# Questions for a HEPN-domain surface

What is the target? It is a HEPN domain-containing protein, and the chain shown may be one domain of it.

Target sequence: MRLEFMEKKSRFDEFEQEYRDSKAYLRRSRQFQAEGQDHNVVFNVASLALERYLVALCYLYDMEPYNHNYTCLMDTVEMFMDVPEELNKEIRSLDEIFGICSIDDYYHGEPELSDANRILSMCDAVEGLFDQEKISSIRKSLKIMESEL

What is set against it? The starting design is a minibinder of 68 residues, with two helices joined by a long loop.

Starting design: MKLSRSEMRKIIKALADYHIEETGHPPTFNYSFFNDENLKNLSDDQVYELFLDLADSILKQVRDFKRR

Computed backbone of the complex, before any changes:
Amino acid sequence: MRLEFMEKKSRFDEFEQEYRDSKAYLRRSRQFQAEGQDHNVVFNVASLALERYLVALCYLYDMEPYNHNYTCLMDTVEMFMDVPEELNKEIRSLDEIFGICSIDDYYHGEPELSDANRILSMCDAVEGLFDQEKISSIRKSLKIMESEL
Amino acid sequence: MKLSRSEMRKIIKALADYHIEETGHPPTFNYSFFNDENLKNLSDDQVYELFLDLADSILKQVRDFKRR
């Protein structure tokens, strides 16, 4: 049905945009690191990448996270997949750096150089969670539905 | 007409404050990192592109929170 196609396509388009944006942010953060830019720049751009990766992952499974802090994002991801324990713990710990605990105290410190390297590694690990067969299957299904309109 | 780095910093702070007011949480970056010292080795074009990325991220996070 035309309505089903439009809804499924709209959801997949949102996923593709977030997935594309996450890769672009990660590439840019790595470029900044290669240029010798301050690790605060590297870390905070990689944080945008990681947030977008996790949102994209949620959209791929038709889930909407309540909020974009890392604890809420990982709570949502756990609803549809088993995340390696160490990766899950590492991602959730990022909320401590940003001070996302309360409105009265949202700064707990600045990232160290090691934090920039850790978050870049987390981005790589999360990229590895994406099921390329699932992505390909959805794309093929949408092409078939579009041809039958 | 391009925004100065000082103007961009003021806007990012205002957007972060807006995000906190609307969602109860800061955005997924520390807005204070956007300062002259941290960005001293970025070109003006790089800083502007980063500014747009940060603004877009904040607005998307608030939009997603409100869709609920």

Where does the binder sit? The site combines target helices and loops. The helices offer greasy side chains such as F32, V41 and L48, polar ones such as N40 and N44, and charged ones such as E18, R28, E51 and R52. The loops add Q37 and D38, the stretch from E64 to N69, and a patch around Y106 and Y107.

How far can the answers be trusted? Structures and binding effects alike are computed, not measured, and may be mistaken.

Each step makes one swap in the incumbent, the best design so far. The starting design is the first incumbent.

## 1. L42Y

What happens when L42, near the end of the binder's long loop, becomes tyrosine? Predicted affinity decreases sharply, and the incumbent stays. The leucine touches the target's F32 and Q37; the tyrosine keeps F32 but loses Q37. Nearby, the binder's N38 no longer touches the target's N40, and N41 loses its backbone hydrogen bond to Q37. The likely reason is size: the bulkier, more polar tyrosine seems to fit less well than leucine.

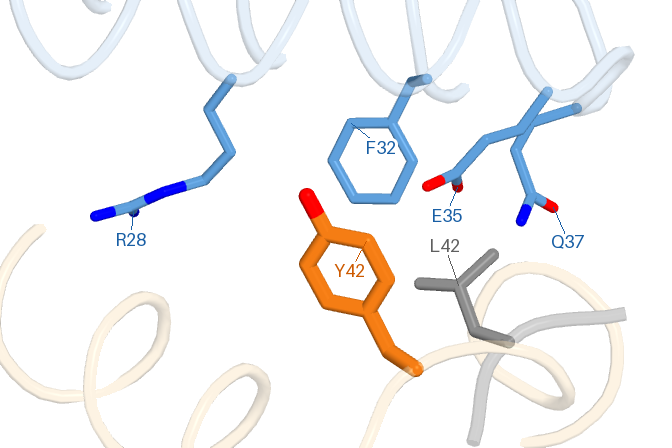
L42Y beside the target's R28, F32, E35 and Q37, with the old side chain in gray, the new one in orange and the target's residues in blue. In every panel, a dashed line is a polar contact in that particular model; the description keeps to bonds found in a majority of the models.

## 2. L54A

Can L54, on the binder's second helix, be trimmed to alanine? Predicted binding is weaker, so leucine stays. L54 rests against the target's L48, and alanine keeps no steady contact with the target. Elsewhere, the binder's L42 gains a contact with V41, while N30 loses its backbone hydrogen bond to N44. Alanine is probably too small to replace the greasy contact with L48.

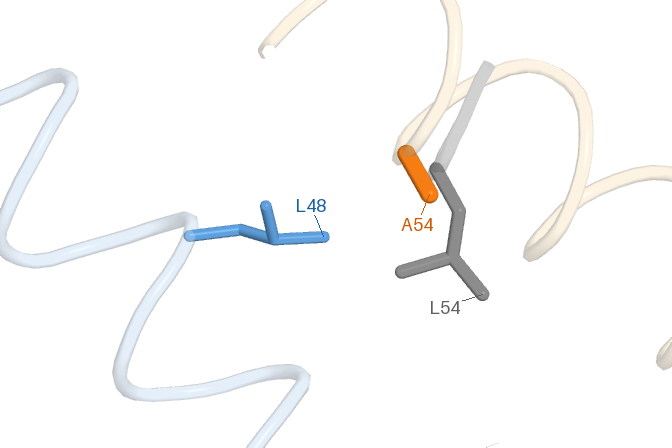
L54A beside the target's L48.

## 3. R67N

What if R67, near the end of the second helix, becomes asparagine? There is a large predicted loss, and the swap is dropped. The arginine forms salt bridges with the target's E14 and E64 and a hydrogen bond with Y59. Asparagine has no steady contact with any of them. A plausible reason is charge: asparagine is neutral, so it cannot pair with the two acids as arginine does.

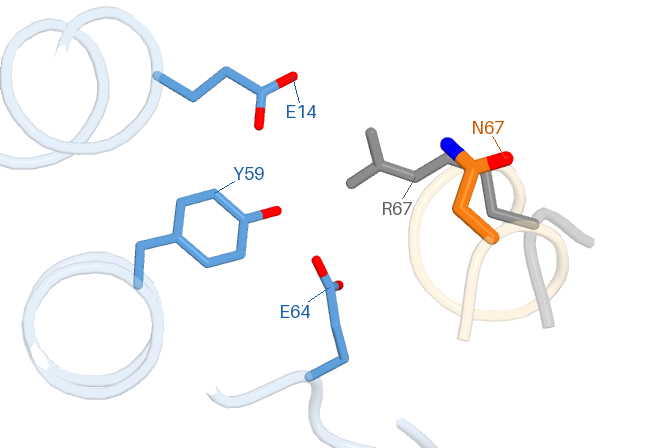
R67N beside the target's E14, Y59 and E64.

## 4. R67S

Does serine serve any better in that same place? Predicted affinity decreases again, plainly though less severely than with asparagine, and R67 remains. Serine makes only a faint contact with E64, and the links to E14 and Y59 are gone. The loss of positive charge again offers a likely explanation. The contacts do not settle why serine is predicted to do less harm than asparagine.

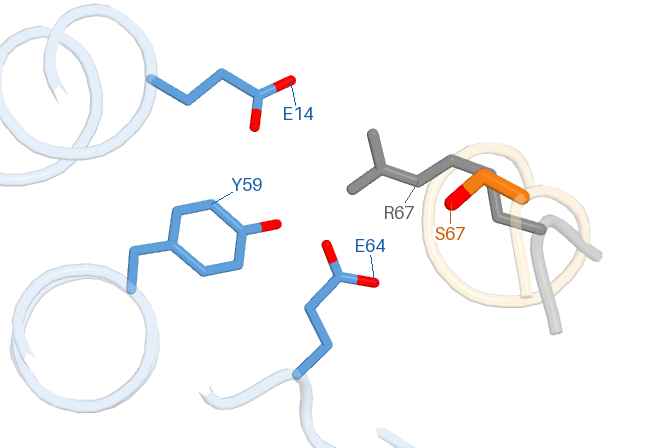
R67S beside the target's E14, Y59 and E64.

## 5. Q61R

What does arginine do in place of Q61, on the second helix? Predicted binding is stronger, and the swap is carried forward: the design with R61 is the new incumbent. The glutamine has a hydrogen bond to the target's E51 and touches E51 and H68. Arginine still touches both, but its hydrogen bond goes to H68 instead. There are costs: R61 lies near the like-charged R52, and the binder's D64 loses its contact with H68. The gain may come from placing a positive charge near the acidic E51.

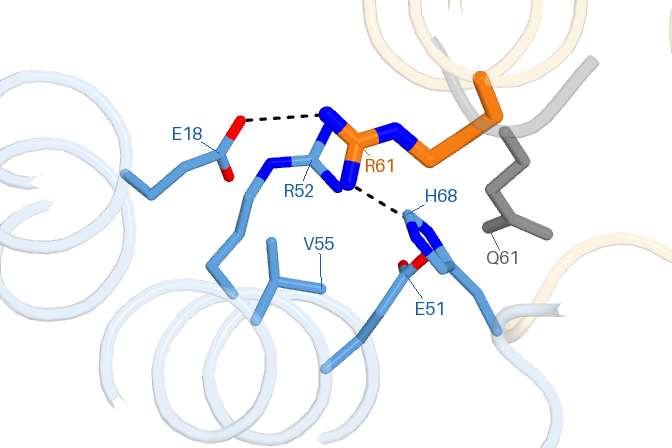
Q61R beside the target's E18, E51, R52, V55 and H68.

## 6. L50D

How does the second helix take an aspartate at L50? The predicted loss is large, and leucine is kept. L50 has only slight contact with the target's R28 and V45. With D50, the model settles on no arrangement it can trust, so no new contacts can be read from it. A charged side chain may suit the greasy V45 poorly, but such slight contacts do not explain the size of the loss.

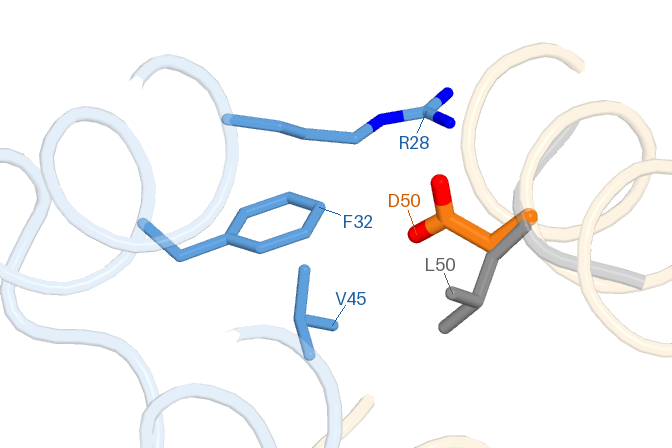
L50D, laid onto the earlier design's pose, beside the target's R28, F32 and V45.

## 7. N30S

Does it matter if N30, in the middle of the long loop, becomes serine? Predicted affinity is essentially unchanged, so the incumbent keeps its asparagine. The hydrogen bond from this residue to the target's N44 survives, and S30 also touches Y107. That bond comes from the binder's backbone, which both residues share, and this probably explains why the swap matters so little.

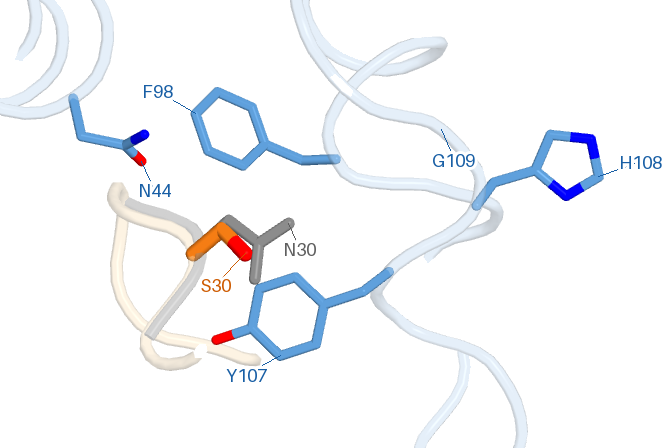
N30S beside the target's N44, F98, Y107, H108 and G109.

## 8. F29P

What follows when F29, one place earlier in the loop, becomes proline? Predicted binding is weaker, and phenylalanine stays. F29 touches the target's N44 and L48; proline keeps L48 but loses N44. Its neighbor T28 loses both its backbone hydrogen bond to S47 and its contact with E51, though it gains one with F98. The binder's D64 also gains a hydrogen bond to Y59. Proline is smaller than phenylalanine and probably covers less of the surface.

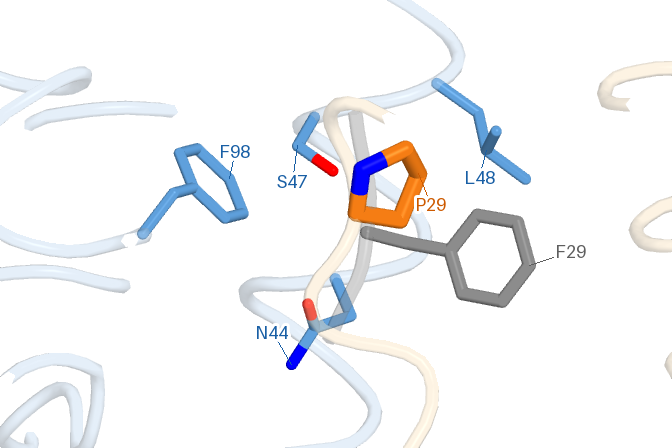
F29P beside the target's N44, S47, L48 and F98.

## 9. F29N

Would a polar asparagine suit position 29? Here too there is a plain predicted loss, and the swap is not kept. N29 makes a hydrogen bond to the target's S47 but gives up both N44 and L48. T28 loses its backbone bond to S47, and the binder's H25 loses its contacts with N67. New contacts from L54 to L48, D64 to H68 and R68 to P65 do not make up the difference. Asparagine's polarity seems a poor substitute for a greasy ring beside L48.

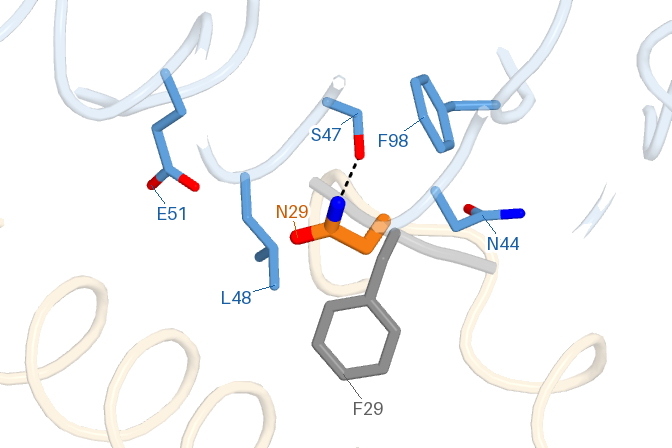
F29N beside the target's N44, S47, L48, E51 and F98.

## 10. F33L

Is leucine, also greasy, enough at F33, further along the loop? Predicted affinity decreases sharply, and F33 stays. The phenylalanine touches the target's N40, V41 and N44; leucine keeps V41 and N44 but loses N40. The whole pose also shifts, and H25 loses N67, so the damage cannot be pinned on one contact. Leucine lacks the flat aromatic ring, which may be part of what this spot needs.

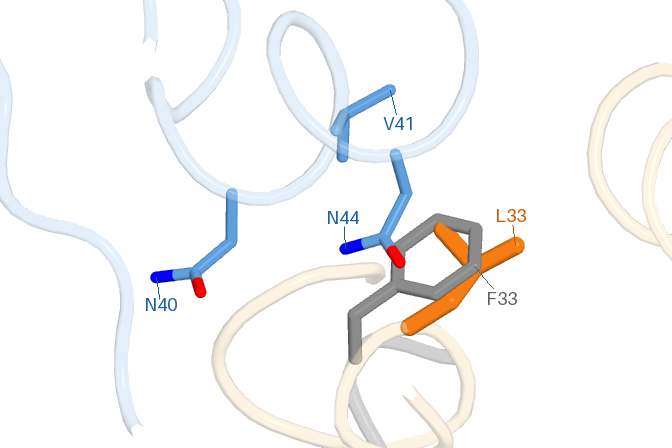
F33L beside the target's N40, V41 and N44.

## 11. F33H

Might histidine, which does have a ring, work at position 33? The model again expects a large loss of affinity, and the incumbent is unchanged. H33 gains hydrogen bonds to the target's N44 and E110 and touches N40 and P111, but V41 is lost. Around it, T28 loses its backbone bond to S47, F29 loses N44 and N38 loses N40. A ring alone does not seem to be enough; histidine is more polar than phenylalanine and probably suits V41 less well.

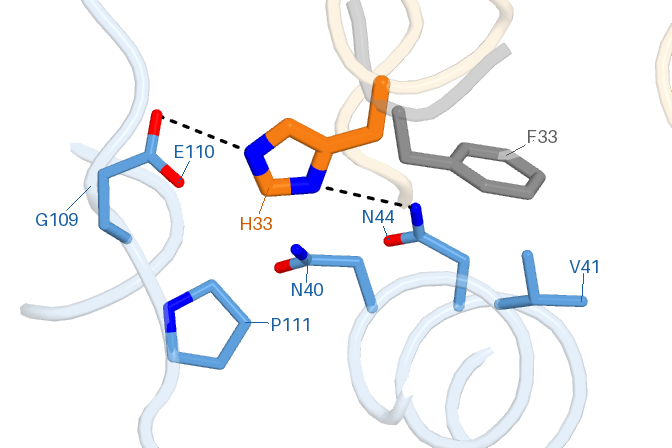
F33H beside the target's N40, V41, N44, G109, E110 and P111.

## 12. F33N

And what of asparagine at the same position? Predicted binding is much weaker, so F33 is retained once more. N33 touches only the target's N40, leaving V41 and N44 uncovered. T28 also loses its backbone bond to S47 and its contact with E51, while gaining one with N69. Asparagine is both smaller and more polar than phenylalanine, and either property could contribute to the loss.

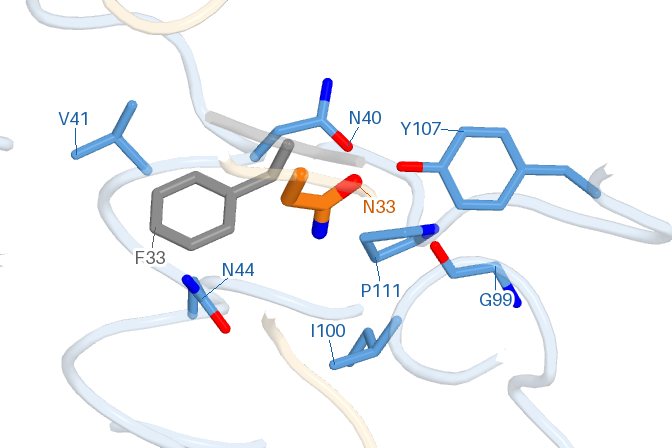
F33N beside the target's N40, V41, N44, G99, I100, Y107 and P111.

## 13. H25E

What does glutamate do in place of H25, at the start of the long loop? There is a plain predicted gain, and the swap is carried forward: the incumbent now has both R61 and E25. The histidine has a hydrogen bond to the target's N67 and touches it. The glutamate touches N67 and H68, and its side chain makes hydrogen bonds to the backbone of H68 and N69 and to the side chain of N69. The likely benefit is a polar, charged side chain that finds more partners in this polar loop.

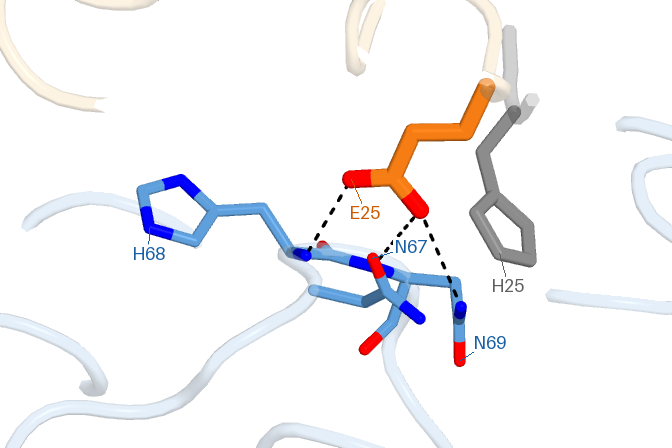
H25E beside the target's N67, H68 and N69.

## 14. R61E

What if the arginine now at position 61 becomes glutamate, reversing its charge? The predicted loss is large, and R61 stays. The arginine touches the target's H68 and shares a hydrogen bond with it. E61 still touches H68 but loses that bond, and it now lies against E51, another acid. The binder's E25 is disturbed too, losing its hydrogen bond to the backbone of H68. Repulsion between the like charges of E61 and E51 is a reasonable explanation.

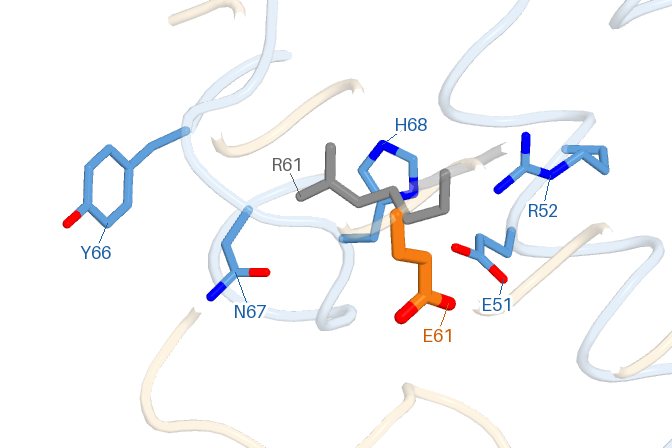
R61E beside the target's E51, R52, Y66, N67 and H68.

## 15. N38S

Can the binder's N38, in the later part of the loop, shrink to serine? Predicted affinity decreases, and asparagine stays. N38 touches the target's D38 and N40, whereas serine reaches only D38. Further off, F29 loses its backbone hydrogen bond to Y107, and N30 gains a contact with F98. The smaller side chain probably covers too little here.

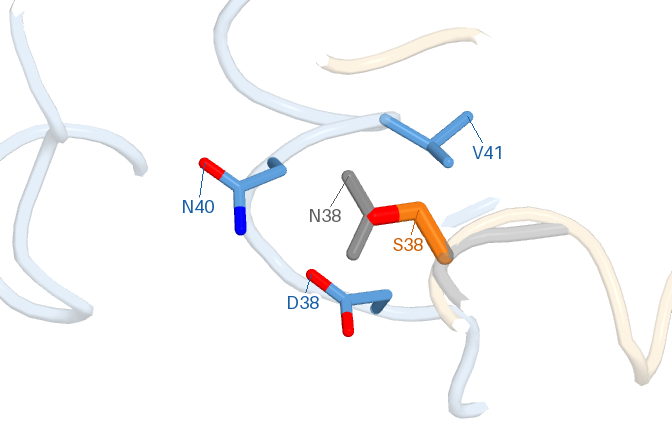
N38S beside the target's D38, N40 and V41.

## 16. D64E

Does a longer acid at D64, on the second helix, change anything? The prediction barely moves, so the incumbent keeps aspartate. Both acids lie near the target's like-charged E18, but glutamate adds a salt bridge with R52. Meanwhile, two backbone hydrogen bonds disappear, from F29 to Y107 and from D53 to Y25. Those losses may offset the new salt bridge.

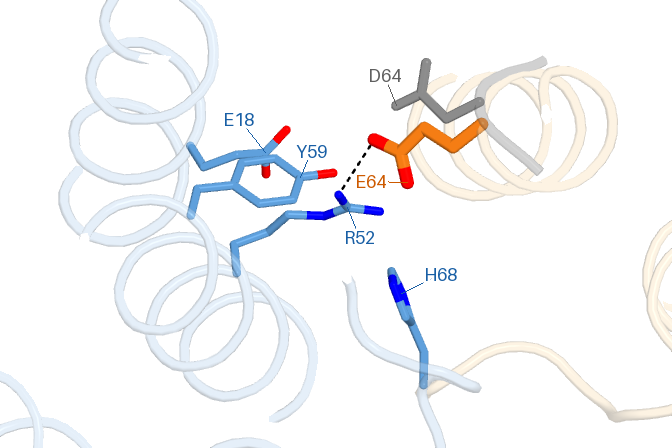
D64E beside the target's E18, R52, Y59 and H68.

## 17. L42S

How does position 42 respond to a small, polar serine? Predicted binding is much weaker, and leucine remains. S42 makes a hydrogen bond to the target's Q37 but loses F32. R61 gains a salt bridge with E51, yet E25 loses some of its contacts with H68 and N69, and T28 loses its backbone bond to S47. Serine is probably too small and too polar to replace leucine against F32.

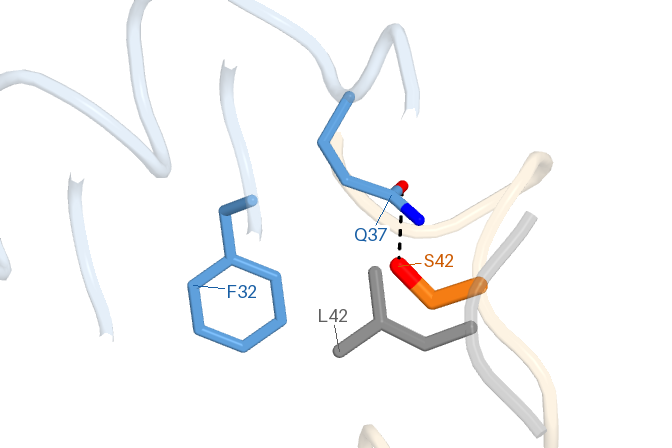
L42S beside the target's F32 and Q37.

## Which design comes out best?

It is the starting design with two swaps, Q61R and H25E. Together they give a large predicted gain over the start.

Final design: MKLSRSEMRKIIKALADYHIEETGEPPTFNYSFFNDENLKNLSDDQVYELFLDLADSILKRVRDFKRR

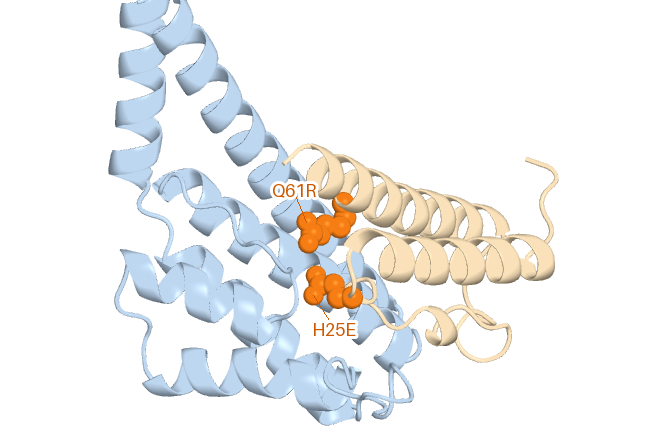
The whole final complex, with the target in pale blue, the binder in pale orange and the side chains that differ from the start as orange spheres.

## What does this target want from a binder?

The predictions favor a greasy loop set against the target's helices. Position 33 looks strictest: phenylalanine outdoes leucine, histidine and asparagine, each by a wide margin. Position 29 also favors phenylalanine over proline or asparagine. Position 42 favors leucine, with both a bulkier tyrosine and a small serine costing much. On the second helix, leucine is favored over alanine at 54 and over aspartate at 50, though the contacts explain the latter poorly.

Charge matters around the edges. Near E51 and H68, position 61 favors arginine over glutamine, and glutamate is best avoided. Position 25 favors glutamate over histidine beside N67, H68 and N69, though no other residue is tried there. Arginine at 67 is favored over asparagine or serine, but that was tested only in the starting design, and R67 has no listed contact in the final model.

Some places are more forgiving. Position 30 accepts serine, probably because its backbone does the bonding, and position 64 accepts either acid. Position 38 favors asparagine over serine.

What should be avoided? Mainly polar or undersized replacements for the greasy side chains, and negative charge beside E51. A new hydrogen bond is no guarantee either: F29N, F33H and L42S each gain one, and all are predicted to bind less well.